# Side-chain choices in a minibinder against an SRPBCC family protein

The site on this target, an SRPBCC family protein from Actinomycetota, poses a problem of mixed chemistry. It is a largely helical surface where aliphatic and aromatic side chains lie beside several arginines, so a binder has to cover nonpolar groups while accommodating positive charge.

Target sequence: MNLSKFAVTIEINSNIEKVWQELTNWEAQSKWMLLTKVWSHRTTNHLGTKIFAFTGVAPQNFPITKRNAFPRLGILDEMEITEWLPPTFCKVVHTGKVIKGMGTFELVKISDQKIRFNWYEEIEAPTLVLALIRPGILLSVRFSLWRFARSVA

Starting design, a 67-residue minibinder: NDLLAGLSPYTVATLQALFQIAVVGIMAYTMKEEGVSDEDAEAFLSEEIEEVKEDTRESFEEAEKLE

Computed backbone of the complex, before any changes:
């Protein structure tokens, strides 16, 4: 097992507050993340918030829970927020059985209507498995972020 | 299981390509359903695919150094 690092940077033509609000509306991520449904259990101070993302084949609008994810083809990502610095930075730990590691996203203000979005992940995976799936995963992430950028611009 | 440990570089490259083709197909379908223009779809695919190829090459080079 080795830690595999994934990094994507994009620029978004929008203001940092709008991007932060749309990005951290966890369930709304289902609208722009490719083949992904998202739900959460929020805390009052955001730290310890649980975020669940199921990527795979599932009917649109069908509620996906931890219990019903198994009969579908896909991967469940379980996350917990460990750092929360609005409107610029959020860190999660991947706490599930399949995906382990950490992730961060960061918004850097370039101007009033332009921000830089830095997406970063460190995922535990064997090097050969990483090589096999990496280009598909990165393309999926870049496409999802492109859709997000269009939706908030 | 040691299945991946016994795979030839040709077999690994073929599996990678099949996965990428599936992802590109899903992306193209999604862009059509959302009304993305052919011009915007072509621009995205030509530009972002190259970024992913370069990242993958760099990731392979980093992994070889860690052996």
């Amino acid at each position: 097992m080795n830690l595999s690092k994934f990094a994507v940077t994009i620029e978004i033509n929008s203001n940092i507050e709008k991007v932060w609000q749309e990005l951290t509306n966890w369930e709304a991520q289902s609208k722009w993340m490719l083949l992904t449904k998202v739900w959460s259990h929020r805390t009052t101070n955001h730290l310890g918030t649980k975020i669940f993302a199921f990527t795979g084949v599932a009917p649109q609008n069908f509620p996906i829970t931890k219990r019903n994810a198994f009969p579908r083809l896909g991967i469940l990502d379980e996350m917990e927020i460990t750092e929360w610095l609005p409107p610029t930075f959020c860190k999660v730990v991947h706490t599930g059985k399949v995906i382990k590691g950490m992730g961060t996203f960061e918004l850097v203000k370039i101007s009033d209507q332009k921000i830089r979005f830095n997406w970063y992940e460190e995922i535990e995976a064997p090097t050969l498995v990483l090589a096999l799936i990496r280009p598909g995963i990165l393309l999926s992430v870049r496409f999802s972020l492109w859709r997000f950028a269009r939706s908030v611009a | 299981n040691d299945l991946l440990a016994g795979l030839s570089p040709y077999t690994v490259a073929t599996l990678q390509a099949l996965f990428q083709i599936a992802v590109v197909g899903i992306m193209a379908y999604t862009m059509k359903e959302e009304g993305v223009s052919d011009e915007d779809a072509e621009a995205f695919l030509s530009e972002e695919i190259e970024e992913v190829k370069e990242d993958t090459r760099e990731s392979f080079e980093e992994a070889e150094k860690l052996e």

All structures and binding effects here are computed, not measured. Each mutant is built on and compared with the current lead, initially the starting design. Substitutions always refer to the binder.

## The contact faces of both helices

F19L+M27R+F60Y changes F19 on helix 1, which lies against target I133 and G136, and M27, which touches target L139 and F143. F60, on helix 2, has no steady partner. The combination is predicted to be affinity-reducing. No reliable binding geometry emerges, but a charge at the nonpolar contact of position 27 is a plausible cause.

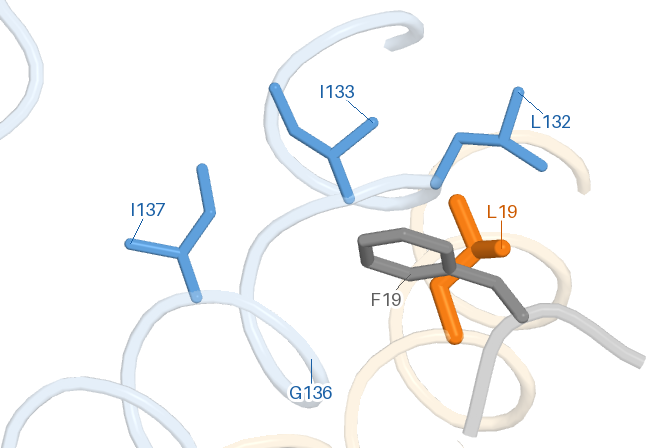
F19L, laid onto the earlier design's pose, with the old side chain gray, the new one orange and target L132, I133, G136 and I137 blue. Throughout, dashed lines are the polar contacts of just the one model drawn; the text goes by what most predictions agree on, which may be fewer bonds.

Q16F+E48Y replaces Q16 on helix 1, which hydrogen-bonds to the target's A131 backbone and touches its L132 and P135, and E48 on helix 2, which pairs with target R142. Predicted association is on par with the current lead. The binder shifts: F16 meets target L132 and I133, while Y48 hydrogen-bonds to the target's P135 backbone and lies against its L138, L139 and R142. These contacts may offset the lost ones.

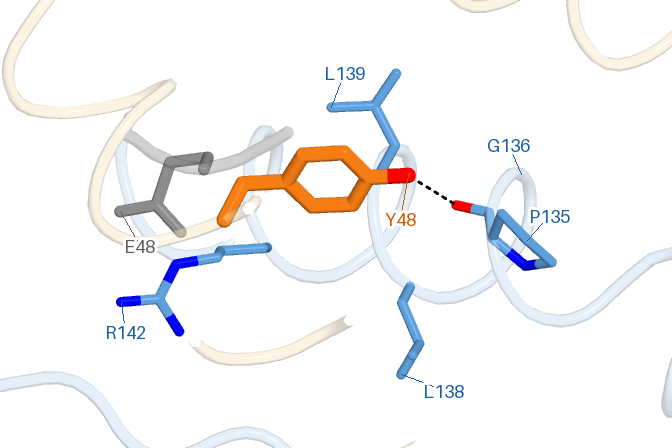
E48Y beside target P135, L138, L139 and R142.

F19D+I26K+T56S alters F19, over target I133 and G136; I26, against target loop residues L34 and L35; and T56, which grazes target R134 and P135. The modelled effect is to reduce binding. The complex is too uncertain to assign contacts, though charging two hydrophobic contact positions probably makes them costly to bury.

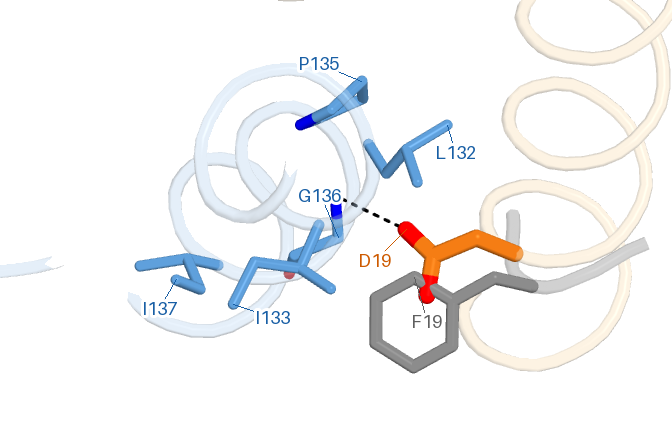
F19D beside target I133, G136 and I137.

M27R+I49V+F60Y changes M27, against target L139 and F143; I49 on helix 2, also against target L139; and the unengaged F60. Predicted affinity decreases, again without a dependable geometry. Both mutants containing M27R also contain F60Y, so suspicion of the arginine rests on its chemistry and location.

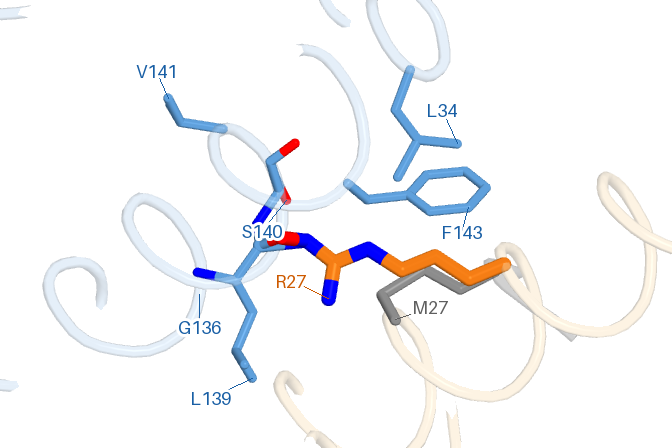
M27R beside target L34, L139 and F143.

F44W+S59Q enlarges two helix 2 residues: F44, against target F143 and W146, and S59, against target R134. The pair has no appreciable effect on predicted binding. Both keep their partners, W44 also reaches target R142, and binder E34 gains a salt bridge to target R150. Contacts lost by binder L15 and V23 may cancel these gains.

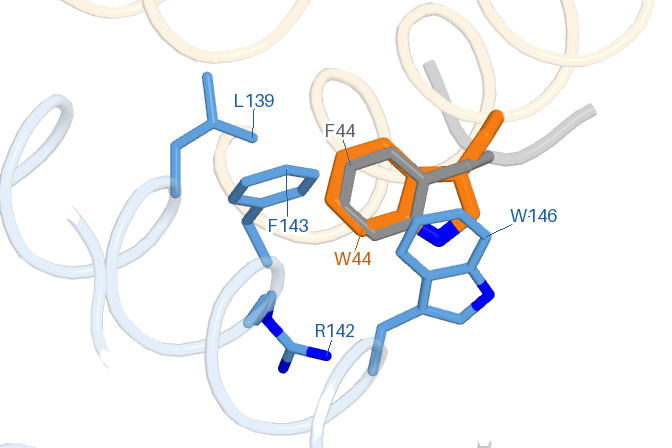
F44W beside target R142, F143 and W146.

Q16I+V52L replaces the glutamine bonded to the target's A131 backbone and a helix 2 valine touching target P135, L138 and L139. Computed binding appears unchanged. I16 rests on target A131 and L132, L52 only grazes target P135, and binder L66 picks up target T127. New nonpolar contact may compensate for the missing hydrogen bond.

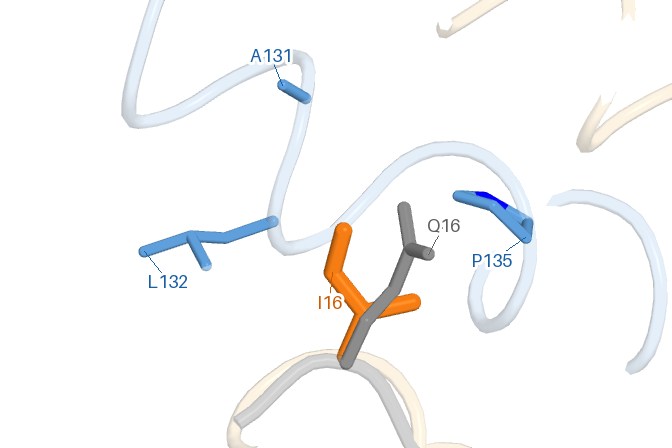
Q16I beside target A131, L132 and P135.

## Helix 1 along the hydrophobic strip

M31L changes a residue that lies against target F143 and W146. It is predicted to be an affinity-reducing substitution. No trustworthy geometry shows why, but branched leucine may fit these rings less well than the longer, flexible methionine.

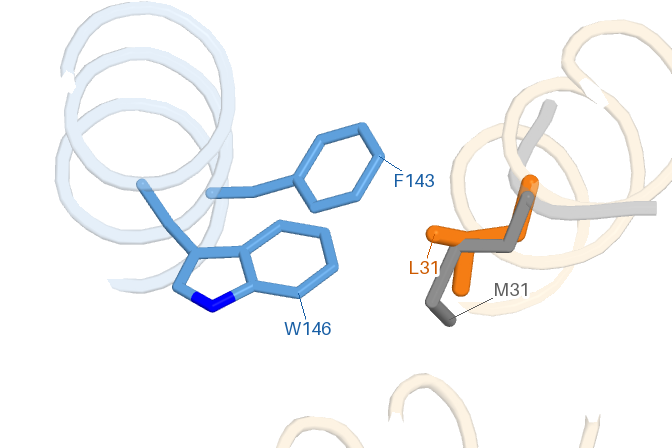
M31L beside target F143 and W146.

F19L+M27V shrinks F19, over target I133 and G136, and M27, against target L139 and F143. Predicted association is favored, and this mutant becomes the current lead. L19 only brushes target L132 and I133, while V27 keeps target F143. Binder Q20 gains a hydrogen bond to the target's G136 backbone, F44 reaches target L139, and L15 loses target L132. A compact residue at 27 may let its neighbors settle closer, although neither substitution is isolated.

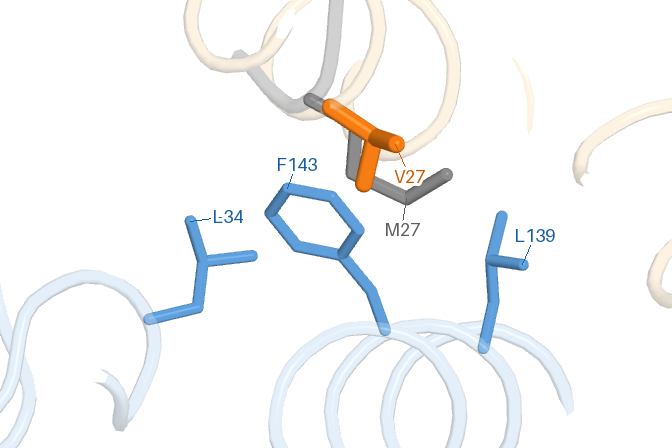
M27V beside target L34, L139 and F143.

## The edge from target L128 to P135

L4I+S59E changes L4, a loop residue touching target V129 and L132, and S59, against target R134. The modelled effect is to leave binding as it was. I4 touches target L128 and V129, and E59 forms a salt bridge with target R134. An ion pair at this edge may gain little over interactions with water.

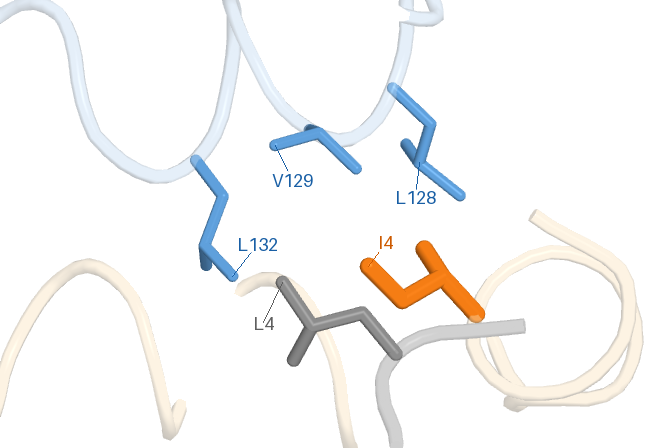
L4I beside target L128, V129 and L132.

V12I adds a carbon to a helix 1 residue touching target L128 and L132. Predicted affinity is maintained. I12 retains only target L128, suggesting that the extra bulk finds nothing useful to fill.

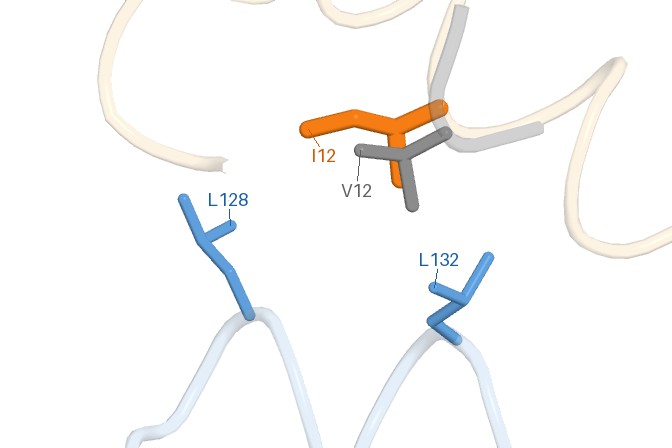
V12I beside target L128 and L132.

Q16R replaces the glutamine that bonds to the target's A131 backbone and touches its L132 and P135. It greatly improves predicted binding and is carried forward. R16 keeps the hydrogen bond and target P135. Binder L15 and L19 now rest on target L132, and V23 on target S140, while Q20 loses its hydrogen bond and F44 and E48 lose some packing. Arginine's longer reach may preserve the backbone bond while letting helix 1 seat better, though these exchanges do not fully explain so large a gain.

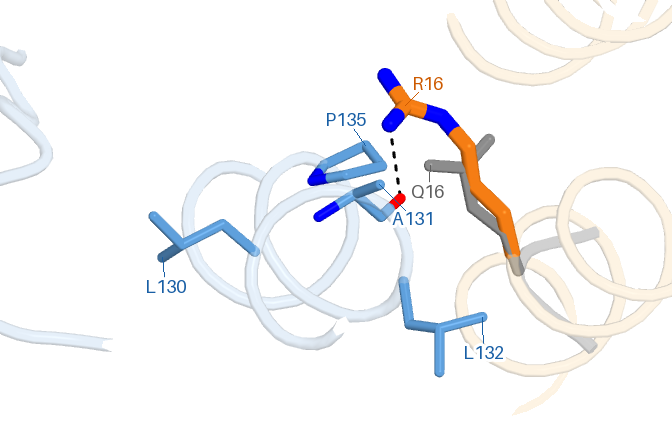
Q16R beside target A131, L132 and P135.

## Polar contacts and neighboring packing

E48Y, now alone, replaces a glutamate that touches target L139 and pairs with target R142. Computed binding afterward is sharply reduced. Y48 contacts target L139 and hydrogen-bonds to its backbone, but the salt bridge is gone, and binder F44 also loses target R142. Those losses are the likely cost. The earlier, neutral mutant containing E48Y had a different background and a shifted geometry, which may have compensated.

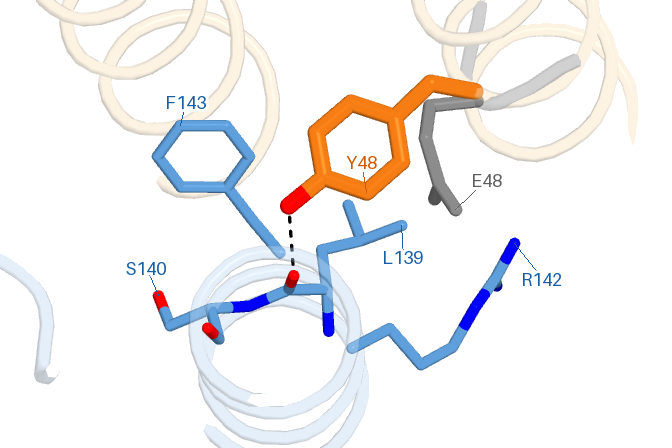
E48Y beside target L139, S140, R142 and F143.

R16M replaces the arginine that bonds to the target's A131 backbone and touches its P135. This is predicted to be a strongly affinity-reducing change. M16 touches only target L132, packing rearranges elsewhere, and the distant salt bridge between binder D40 and target R150 disappears. Since glutamine also trails arginine, the position seems to reward length combined with hydrogen bonding or charge.

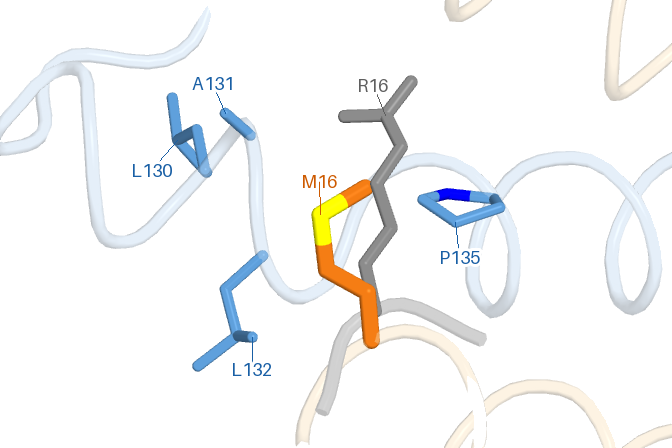
R16M beside target A131, L132 and P135.

L18I+L19F+E48M changes L18, which has no steady partner; L19, on target L132; and E48, on target L139 and R142. Predicted association matches that of the current lead. I18 remains unengaged, F19 spreads over target I133, G136 and I137, and M48 keeps target L139 without the salt bridge. Broader aromatic packing may balance the lost charge pair.

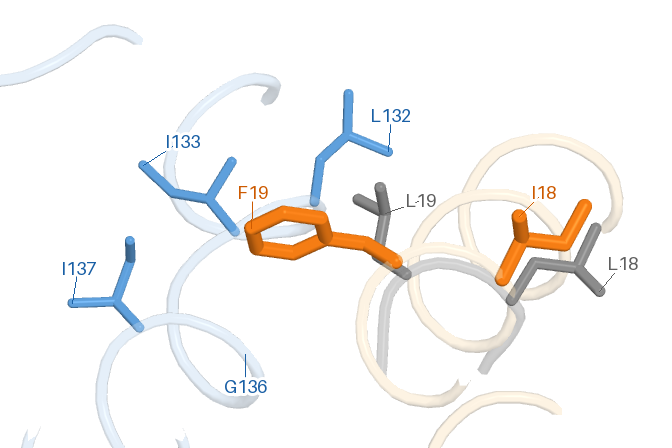
L19F and L18I, with target L132, I133, G136 and I137.

## Facing the target's arginines

E48R+D55G reverses the charge paired with target R142 and removes a helix 2 side chain touching target P135. The modelled effect is a large reduction in binding. R48 lies against target L139 and R142, bringing like charges together, G55 has no steady contact, and binder L15 loses target L132. Both repulsion and glycine's tendency to loosen helices could contribute.

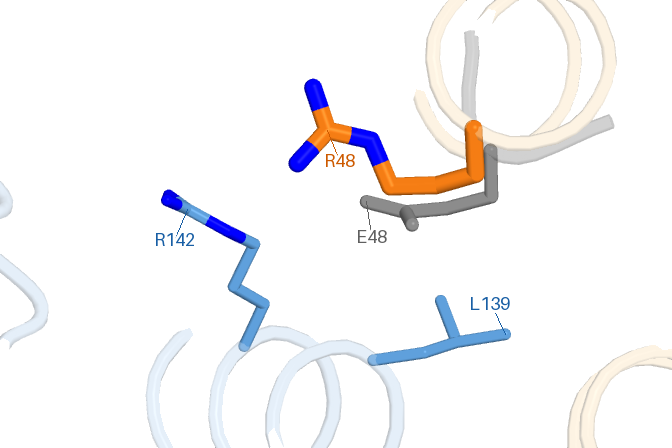
E48R beside target L139 and R142.

E34K reverses the charge of the helix 1 glutamate paired with target R147. Predicted affinity decreases. Binder K34 sits near that same arginine, so attraction probably gives way to repulsion.

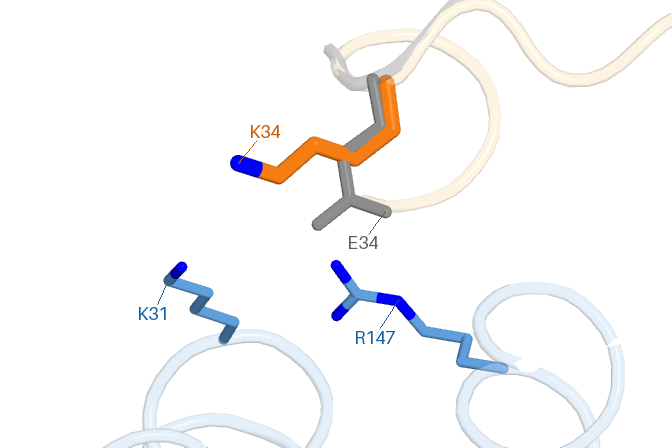
E34K beside target K31 and R147.

L19F+E34D+E51R changes L19, on target L132; E34, paired with target R147; and E51 on helix 2, which has no steady partner in the current lead. The combination improves predicted binding and is carried forward. F19 covers target I133, G136 and I137, D34 keeps the salt bridge, and R51 lies against target R142 despite their like charges. Restoring the ring while retaining the acid at 48 may help, but no single substitution can be credited.

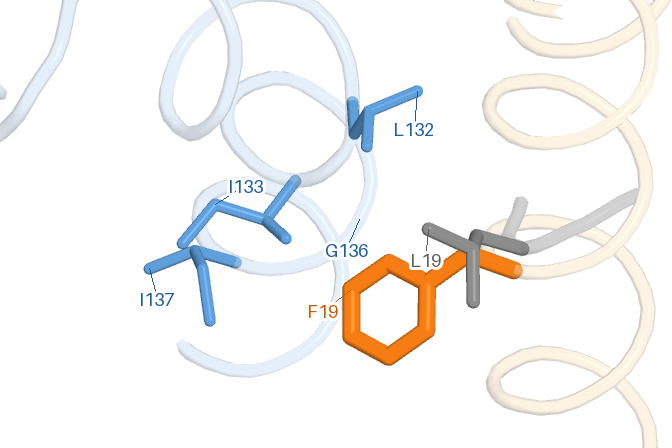
L19F beside target L132, I133, G136 and I137.

## The binder's N-terminal loop

L4W enlarges the loop leucine, which now touches target L128. Computed binding appears unchanged. W4 also touches only that residue, so its larger surface probably goes unused.

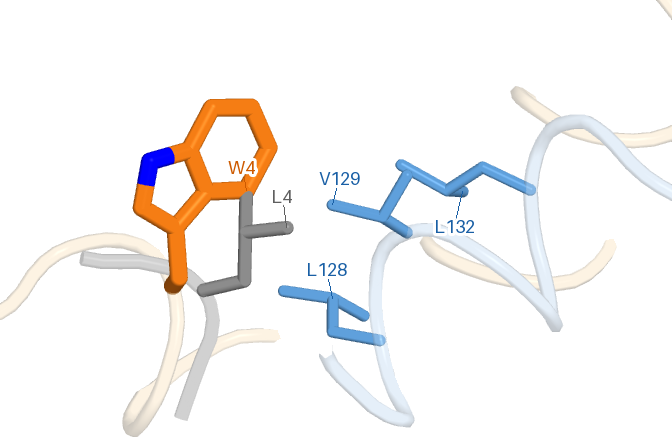
L4W beside target L128, V129 and L132.

## What the target wants from a binder

The best design overall carries Q16R+M27V+E34D+E51R, with position 19 back to phenylalanine. It is predicted to bind far better than the starting design, and its interface is modelled with confidence.

Final sequence: NDLLAGLSPYTVATLRALFQIAVVGIVAYTMKEDGVSDEDAEAFLSEEIERVKEDTRESFEEAEKLE

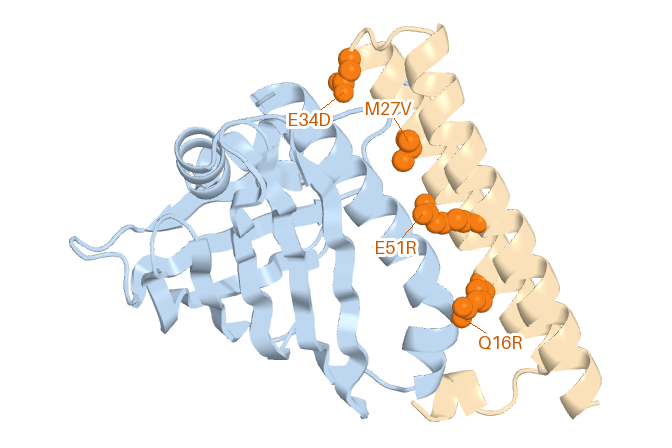
The final complex, with the target pale blue, the binder pale orange and side chains that differ from the start as orange spheres.

The predictions favor arginine at binder position 16, hydrogen-bonded to the target's A131 backbone, followed by a nonpolar face along helix 1. In the best design, that face places F19 over target G136, compact V27 against target F143, and flexible M31 against target F143 and W146. Binder V23, I26 and F44 extend the packing.

Around this core, the predictions favor acids at binder positions 34 and 48, facing target R147 and R142. Binder D40 also pairs with target R150, although no mutant tests it. The substitutions tried at binder positions 4, 12 and 59 bring no evident gain.

The predictions argue against leucine at 31, methionine at 16 and lysine at 34, and against removing the acid at 48 without compensation. With less certainty, because the evidence comes from combined substitutions, they also disfavor charges at 19, 26 and 27, and arginine at 48 together with glycine at 55.